# Antibody substitutions against an acyltransferase

The target is an acyltransferase from Gammaproteobacteria, possibly a single domain of it.

Target sequence: MKGVNVSNPYNLSVGENSGLGINAYLSCVAEVSIGDRVLMGPDVMIFTSDHNWCGIDKTYFNKGMSEAPVTIEDDVWIGARAIILKGIKVGKGATIAAGSVVTKDVESMSVVGGVPAKFIKYK

Starting antibody Fv, numbered sequentially along each chain: VH: EVQLQESGPSLVKPSQTLSLTCSVTGDSKTDQAYNWIRKFPGNKLEYMGYIIGKYFTFYNPSLKSRISITRDTSKNQYYLQLNSVTTEDTATYYCARNSDEGDMAYWGQGTTLTVSS VL: DVLMTQTPLSLPVSLGDQASISCRSSQSLLLDFSVAFLEWYLQKPGQSPKLLIYKVSNRASGVPDRFSGSGSGTDFTLKISRVEAEDLGVYYCFQGSLAPFTFGAGTKLELK

Predicted starting complex, target first:
């Protein structure tokens, strides 16, 4: 695992014939589940937590840390430098274009891309 | 229709911090990417970075030790800070919002900043 | 970083001419059979950049059909079928596929 950074690795599961890319960063505050035959380019990041929308500086006493698990299903391909945010499910066979920031669930067998990632096409 | 407008000082001394504001009116989309771009004398454009949603940011590695992009959702404003400026930071600064197609479809008018002693 | 090389850097024309501007990326922007986020912007004097073309070949809203974009992989072209006075300015290609996103150096379209 060259340059791979996994926080709380007890919350990470990786299926058969799947690989984390070079310099992958996985923040497993909540669970990260990666299925079988998942491919990742270098520098992929996965987050399972975030701050609340209003931030910390004014009303942080009324905010909890927001956590949600990430699920990457079988046969997914994640392009280099893609970023997956908390609570996302990437459906079976989907492709995430390089450099994308995924902010919503990705439908099975679709290609998404961009910042934030949007649907491009079905495979 | 969304409108963006940059504001801030027109002159900053070397070694100081540049602070600019992008004010957004109209159809603001808080889950879209808001970008900062600058144009140097000589017409070269540089992409500086973006913010999406609450706190997710990307900074151009050439700037990442000096740049900070933040937001205030209650004011619908986005902020650029650039620390330790030099005369090479003299430029016109733009904010821009992405469309759902991922392109920078909506630009502010730009604000020119000179760094001079 | 993906280097975007524009040619020519200056393009003198007469009104009514066809103009062609080239942009080449140092890496393929058509990654993994996905769409390339290759864009063209025009900046007129005193104005902010304006989007002309997105995703290689799609005209942005309000852009006349004399503008067309083409290309794939690493080689992209913007064509103007009949140059009008309002088309003068600096044209930039931009890739939004691989961060850090990068602009070409610009092509100044100007009268002879």
């Amino acid at each position: 695992m060259k340059g791979v950074n996994v926080s709380n690795p007890y919350n990470l599961s990786v299926g058969e014939n799947s690989g984390l890319g070079i310099n992958a960063y996985l923040s497993c505050v909540a669970e990260v589940s990666i299925g079988d035959r998942v491919l990742m380019g270098p520098d992929v990041m996965i987050f399972t937590s975030d701050h609340n929308w209003c931030g910390i500086d004014k009303t942080y006493f009324n905010k909890g840390m927001s956590e949600a698990p990430v699920t990457i299903e079988d046969d997914v391909w994640i392009g280099a430098r893609a970023i997956i945010l908390k609570g996302i499910k990437v459906g079976k066979g989907a492709t995430i274009a390089a450099g994308s920031v995924v902010t919503k669930d990705v439908e099975s067998m679709s290609v998404v891309g961009g910042v934030p990632a949007k649907f491009i096409k079905y495979k | 229709e969304v409108q963006l407008q940059e504001s801030g000082p027109s002159l900053v001394k070397p070694s100081q911090t540049l602070s600019l504001t992008c004010s957004v009116t109209g159809d603001s989309k808080t889950d879209q990417a808001y970008n900062w771009i600058r144009k140097f004398p000589g017409n070269k454009l540089e992409y500086m970075g973006y913010i999406i949603g609450k706190y997710f940011t990307f900074y151009n590695p050439s700037l990442k030790s000096r740049i900070s992009i933040t937001r205030d959702t209650s004011k619908n404003q986005y902020y650029l800070q650039l620390n330790s400026v030099t005369t090479e930071d003299t430029a016109t600064y733009y904010c821009a919002r992405n469309s759902d197609e991922g392109d920078m479809a909506y630009w502010g008018q730009g604000t020119t900043l000179t760094v001079s002693s | 970083d993906v280097l975007m090389t524009q040619t020519p850097l200056s393009l003198p024309v007469s009104l009514g001419d066809q103009a062609s501007i080239s942009c080449r990326s140092s890496q393929s922007l058509l990654l993994d059979f996905s769409v390339a986020f290759l864009e063209w912007y025009l900046q007129k004097p005193g104005q902010s950049p304006k989007l002309l073309i997105y995703k290689v070949s799609n005209r942005a809203s309000g852009v006349p059909d004399r503008f067309s974009g083409s290309g794939s992989g690493t080689d992209f072209t913007l064509k103007i079928s009949r140059v009008e006075a309002e088309d003068l300015g600096v044209y930039y290609c931009f890739q939004g596929s691989l961060a850090p996103f990068t602009f070409g150096a610009g092509t100044k379209l100007e009268l002879k």

All structures and binding effects here are computed, not measured.

## VH K54Y

Problem: VH Lys54, in CDR-H2, has no lasting contact with the target. What does tyrosine do here?

Solution: The variant comes out behind the starting design in the prediction. It has no reliable pose, and the contacts leave the loss unexplained.

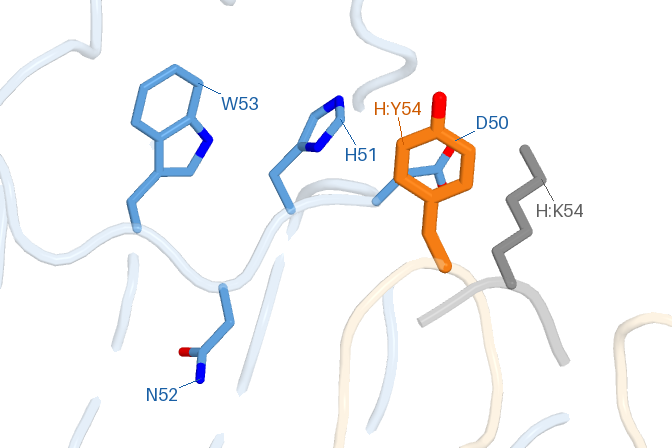
VH K54Y near target Asp50, His51 and Trp53, with the old side chain gray, the new one orange and target residues blue. The close-ups each come from a single predicted structure, whose polar contacts are dashed; the discussion ignores those that don't recur across predictions.

## VL S34R and F37I

Problem: In CDR-L1, VL Ser34 touches target Ala97, and VL Phe37 lies against target Gly113 and Gly114. How do arginine and isoleucine fare?

Solution: Together they give a predicted loss and an uncertain pose. Either substitution could be responsible.

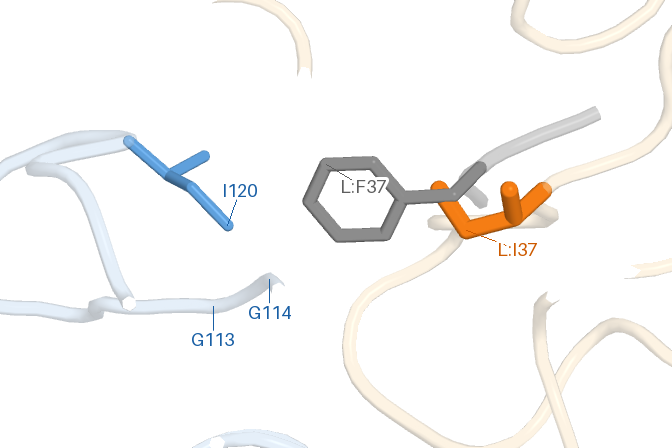
VL F37I beside target Gly113, Gly114 and Ile120.

## VL F37L

Problem: What if only VL Phe37, over those target glycines, changes to leucine?

Solution: This is predicted to diminish binding, and no dependable pose emerges. Glycines leave the backbone exposed, and a flat ring probably covers it better than branched leucine or isoleucine.

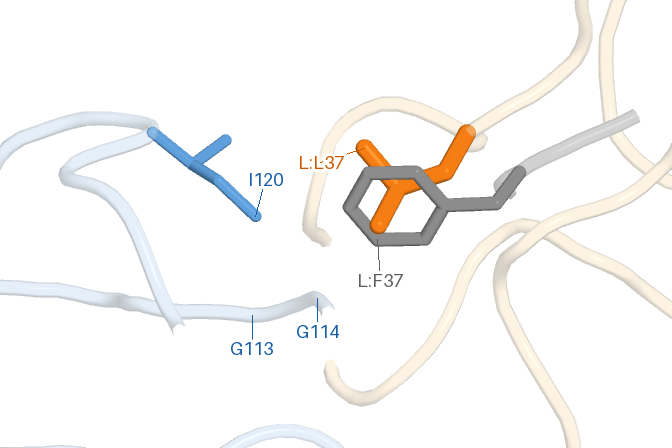
VL F37L beside target Gly113, Gly114 and Ile120.

## VL D32A

Problem: VL Asp32 rests against target Trp77. What follows from trimming it to alanine?

Solution: The variant falls behind in the prediction, with its placement unresolved. Alanine may be too short to reach the tryptophan.

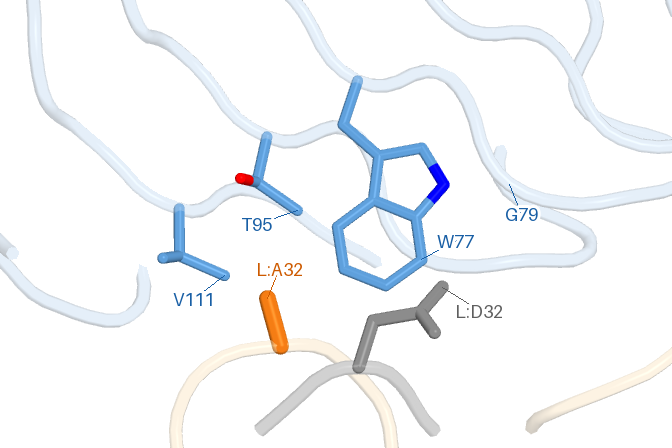
VL D32A, overlaid on the earlier pose, near target Trp77, Thr95 and Val111.

## VH I52W

Problem: VH Ile52 nestles against target Val101, Val115 and Pro116. How does tryptophan compare?

Solution: The predicted loss is large, and the pose is unreliable. The bulky indole probably cannot fit where the compact isoleucine sits.

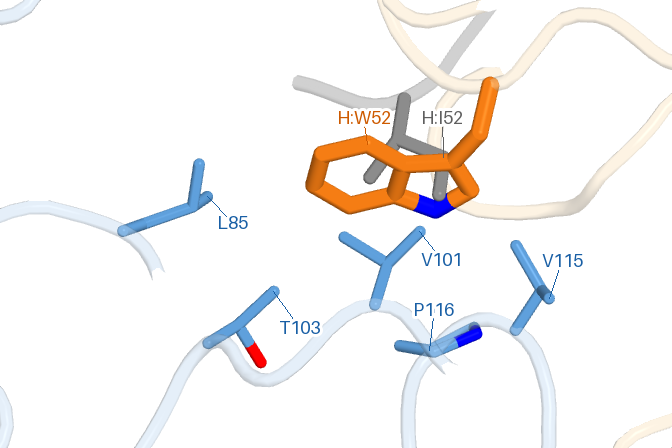
VH I52W among target Val101, Val115 and Pro116.

## VH D31Y

Problem: VH Asp31, in CDR-H1, grazes target Lys104 and Pro116. What is the effect of tyrosine?

Solution: It brings a predicted loss, without a trustworthy pose. Removing a negative charge near the lysine may contribute.

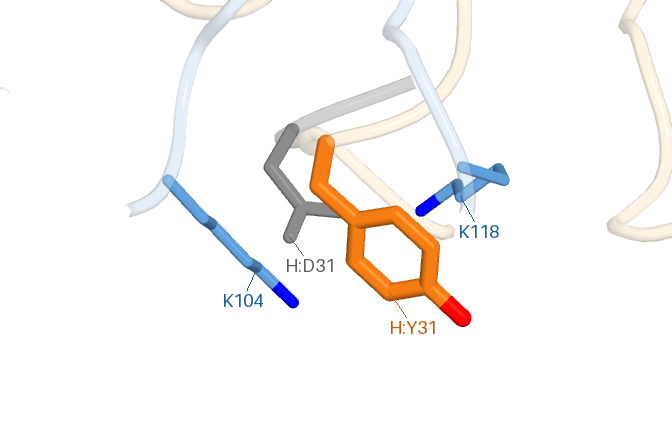
VH D31Y, overlaid on the earlier pose, near target Lys104 and Lys118.

## VH N98S and VL V35F

Problem: VH Asn98, in CDR-H3, hydrogen-bonds to the backbone of target Val115, while VL Val35 touches target Ile120. What happens with serine and phenylalanine, respectively?

Solution: The pair comes out ahead in the prediction and becomes the current lead. VH Ser98 meets target Pro116, and VL Phe35 spans target Ile120 and Lys121.

The pose shifts: VH Asp31 and Ile52 reach target Thr103, the former with a backbone hydrogen bond. VH Gln32 leaves target Pro116, and VH Ala33 and Ile52 leave target Val115. Broader hydrophobic cover and the new seating may both help, but neither substitution can be credited alone.

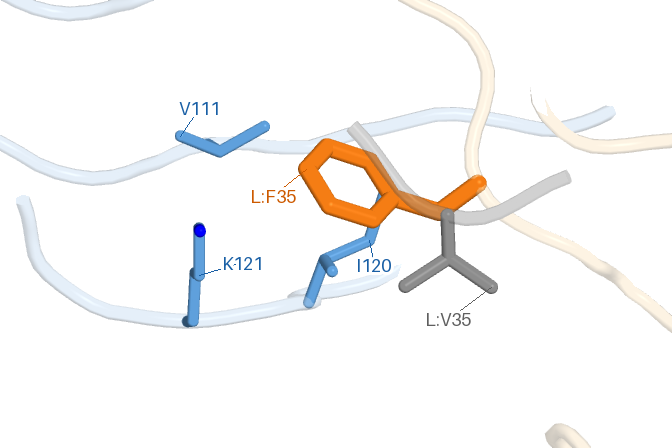
VL V35F beside target Val111, Ile120 and Lys121.

## VH G102S

Problem: VH Gly102 makes no consistent target contact. Does serine change anything?

Solution: A predicted gain makes this variant the current lead. VH Ser102 only brushes target Lys118, while VH Asp31 picks up target Lys104 and VL Phe35 loses target Lys121. Serine, being less flexible than glycine, may steady CDR-H3.

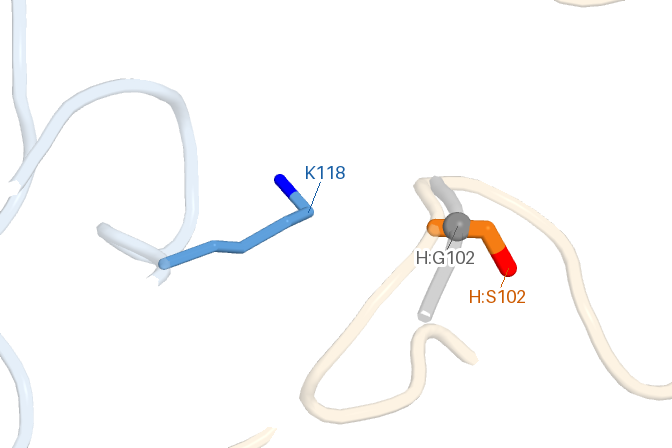
VH G102S near target Lys118.

## VH A33L and I52R

Problem: VH Ala33 skims target Pro116, and VH Ile52 now contacts target Val101 and Thr103. How do leucine and arginine perform?

Solution: The variant lands far behind in the prediction, with no clear pose. Crowding would fit the earlier tryptophan result, and burying a charge is costly, but the two effects are not separated.

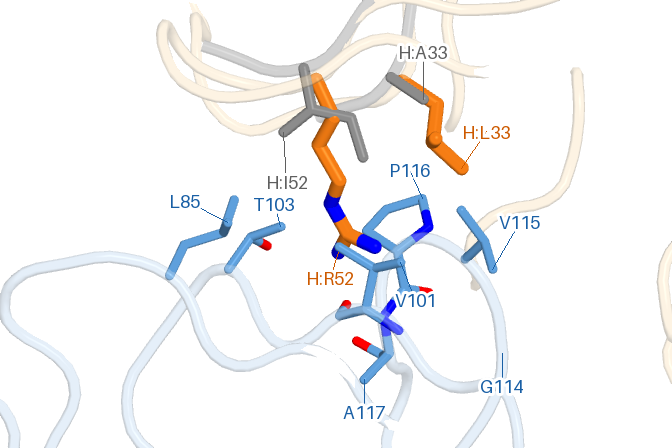
VH I52R and A33L, overlaid on the earlier pose, near target Val101, Thr103 and Pro116.

## VH Y50F and K54H

Problem: VH Tyr50 leans on target Val115, and VH Lys54 now lightly touches target Asp50 and Gly64. What do phenylalanine and histidine bring?

Solution: They are predicted to diminish binding sharply, leaving the pose in doubt. The missing hydroxyl, the weakened positive charge or both could matter.

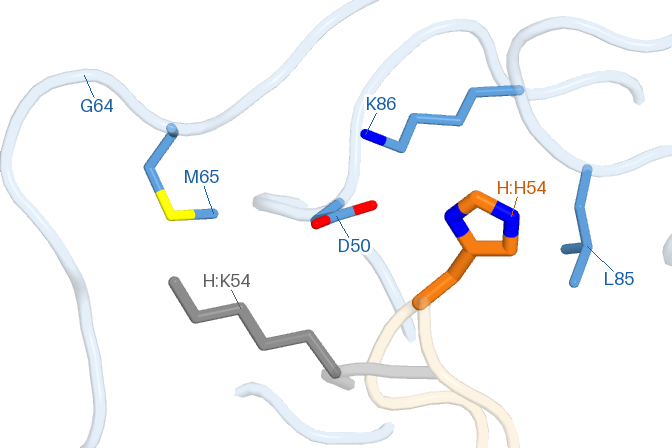
VH K54H near target Asp50, Gly64 and Met65.

## VL F33D

Problem: VL Phe33 sits against target Trp77, Thr95 and Val111. What results from exchanging it for aspartate?

Solution: The substitution is predicted to boost binding and joins the current lead. VL Asp33 holds no stable contact, but VL Ser34 now hydrogen-bonds to target Lys121, and VL Phe35 reaches target Val111. Removing the ring may let its neighbors settle better.

This comes despite losing the contacts of VH Asp31 with target Lys104 and VH Tyr55 with target Asn52, plus a hydrogen bond from VL Lys55 to the backbone of target Phe119.

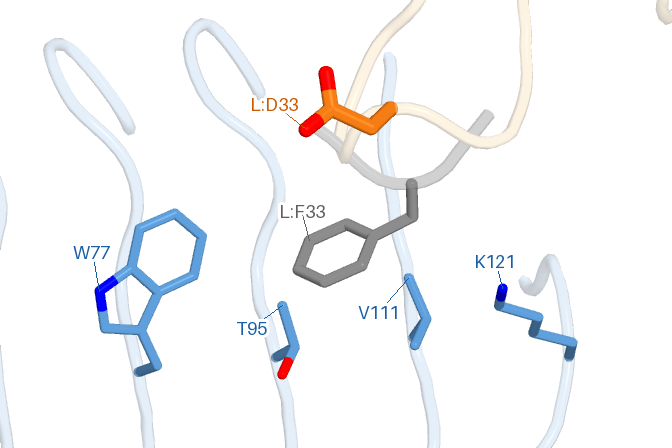
VL F33D near target Trp77, Val111 and Lys121.

## VH S98N and VL F35V

Problem: VH Ser98 contacts target Pro116, and VL Phe35 covers target Val111, Gly113 and Ile120. What does restoring both original residues do?

Solution: The reversal causes a large predicted loss. VH Asn98 only grazes the proline, and VL Val35 keeps just target Ile120. The VL Ser34 hydrogen bond disappears, as do the contacts of VH Ile52 with target Val101 and VL Phe37 with target Ile120. New VH contacts with target Lys104 and Pro116 apparently cannot compensate. The current lead keeps the pair, whose individual contributions remain unknown.

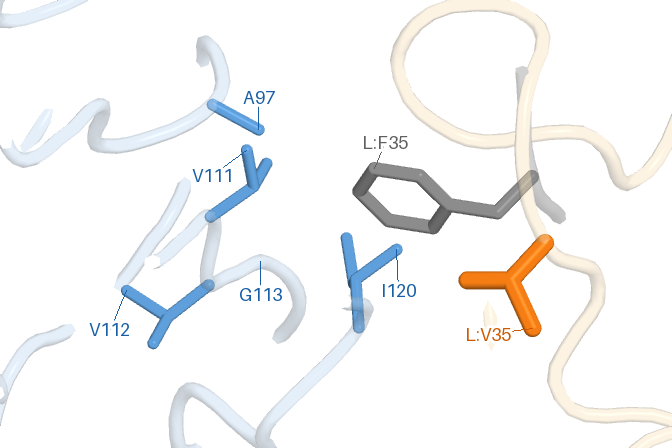
VL F35V beside target Val111, Gly113 and Ile120.

## VH Y55F and D100Y

Problem: VH Tyr55 lies against target Asp50 and His51, and VH Asp100 forms a salt bridge with target Lys104. How do phenylalanine and tyrosine compare?

Solution: The prediction puts this variant behind. VH Phe55 retains only target Asp50, VH Tyr100 touches the lysine without pairing charges, and VH Ser98 loses target Pro116. Both substitutions remove polar groups that probably suit these partners.

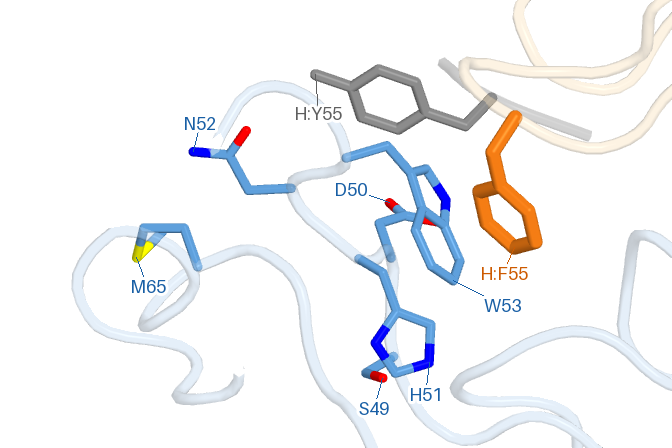
VH Y55F near target Asp50, His51 and Asn52.

## VH F56I

Problem: VH Phe56 covers target Ile83, Leu85 and Val101. What happens with isoleucine?

Solution: Predicted binding is essentially unchanged, so the current lead stays. VH Ile56 keeps all three contacts and adds target Phe47. VH Ile52 trades target Thr103 for Pro116, and VL Phe35 loses target Gly113. This hydrophobic patch seems to accept either shape.

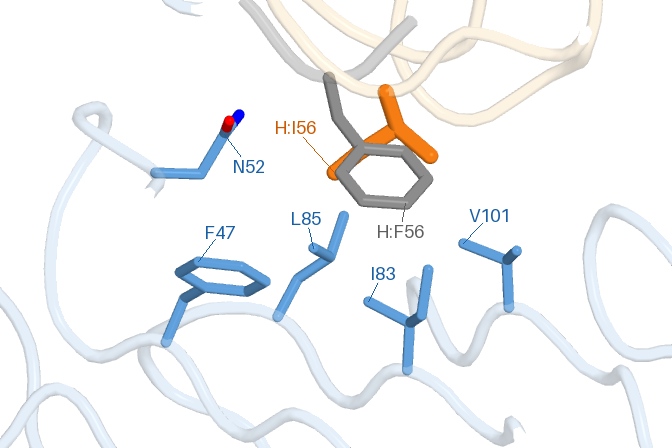
VH F56I among target Phe47, Ile83, Leu85 and Val101.

## What the target wants

The best design carries VH N98S and G102S with VL F33D and V35F. It comes out far ahead of the start in the prediction, with a confidently modelled interface.

Final sequence: VH: EVQLQESGPSLVKPSQTLSLTCSVTGDSKTDQAYNWIRKFPGNKLEYMGYIIGKYFTFYNPSLKSRISITRDTSKNQYYLQLNSVTTEDTATYYCARSSDESDMAYWGQGTTLTVSS VL: DVLMTQTPLSLPVSLGDQASISCRSSQSLLLDDSFAFLEWYLQKPGQSPKLLIYKVSNRASGVPDRFSGSGSGTDFTLKISRVEAEDLGVYYCFQGSLAPFTFGAGTKLELK

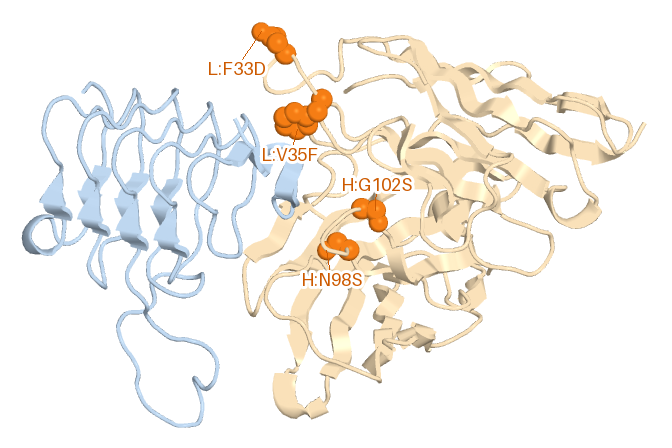
The final complex, with the target pale blue, the binder pale orange and substituted side chains as orange spheres.

The predictions favor hydrophobic cover in two places. Aromatic rings at VL 35 and 37 lie across target Val111, Gly113, Gly114 and Ile120. Compact VH Ile52 meets target Val101, while phenylalanine or isoleucine at VH 56 covers target Ile83 and Leu85. Between these, VH Tyr50 and VL Phe101 contact target Val115.

Polar partners complete the modelled interface. VH Asp100 and Asp103 pair with target Lys104 and Lys118, respectively, and VH Tyr55 meets target Asp50 and His51. VL Ser34 hydrogen-bonds to target Lys121, and VH Asp31 to Thr103 through a backbone bond. Serine is favored at VH 102 and, alongside VL Phe35, at VH 98, while aspartate is preferred to phenylalanine at VL 33.

The predictions argue against bulk at VH 52, branched side chains at VL 37, alanine at VL 32 and tyrosine at VH 31 or 54.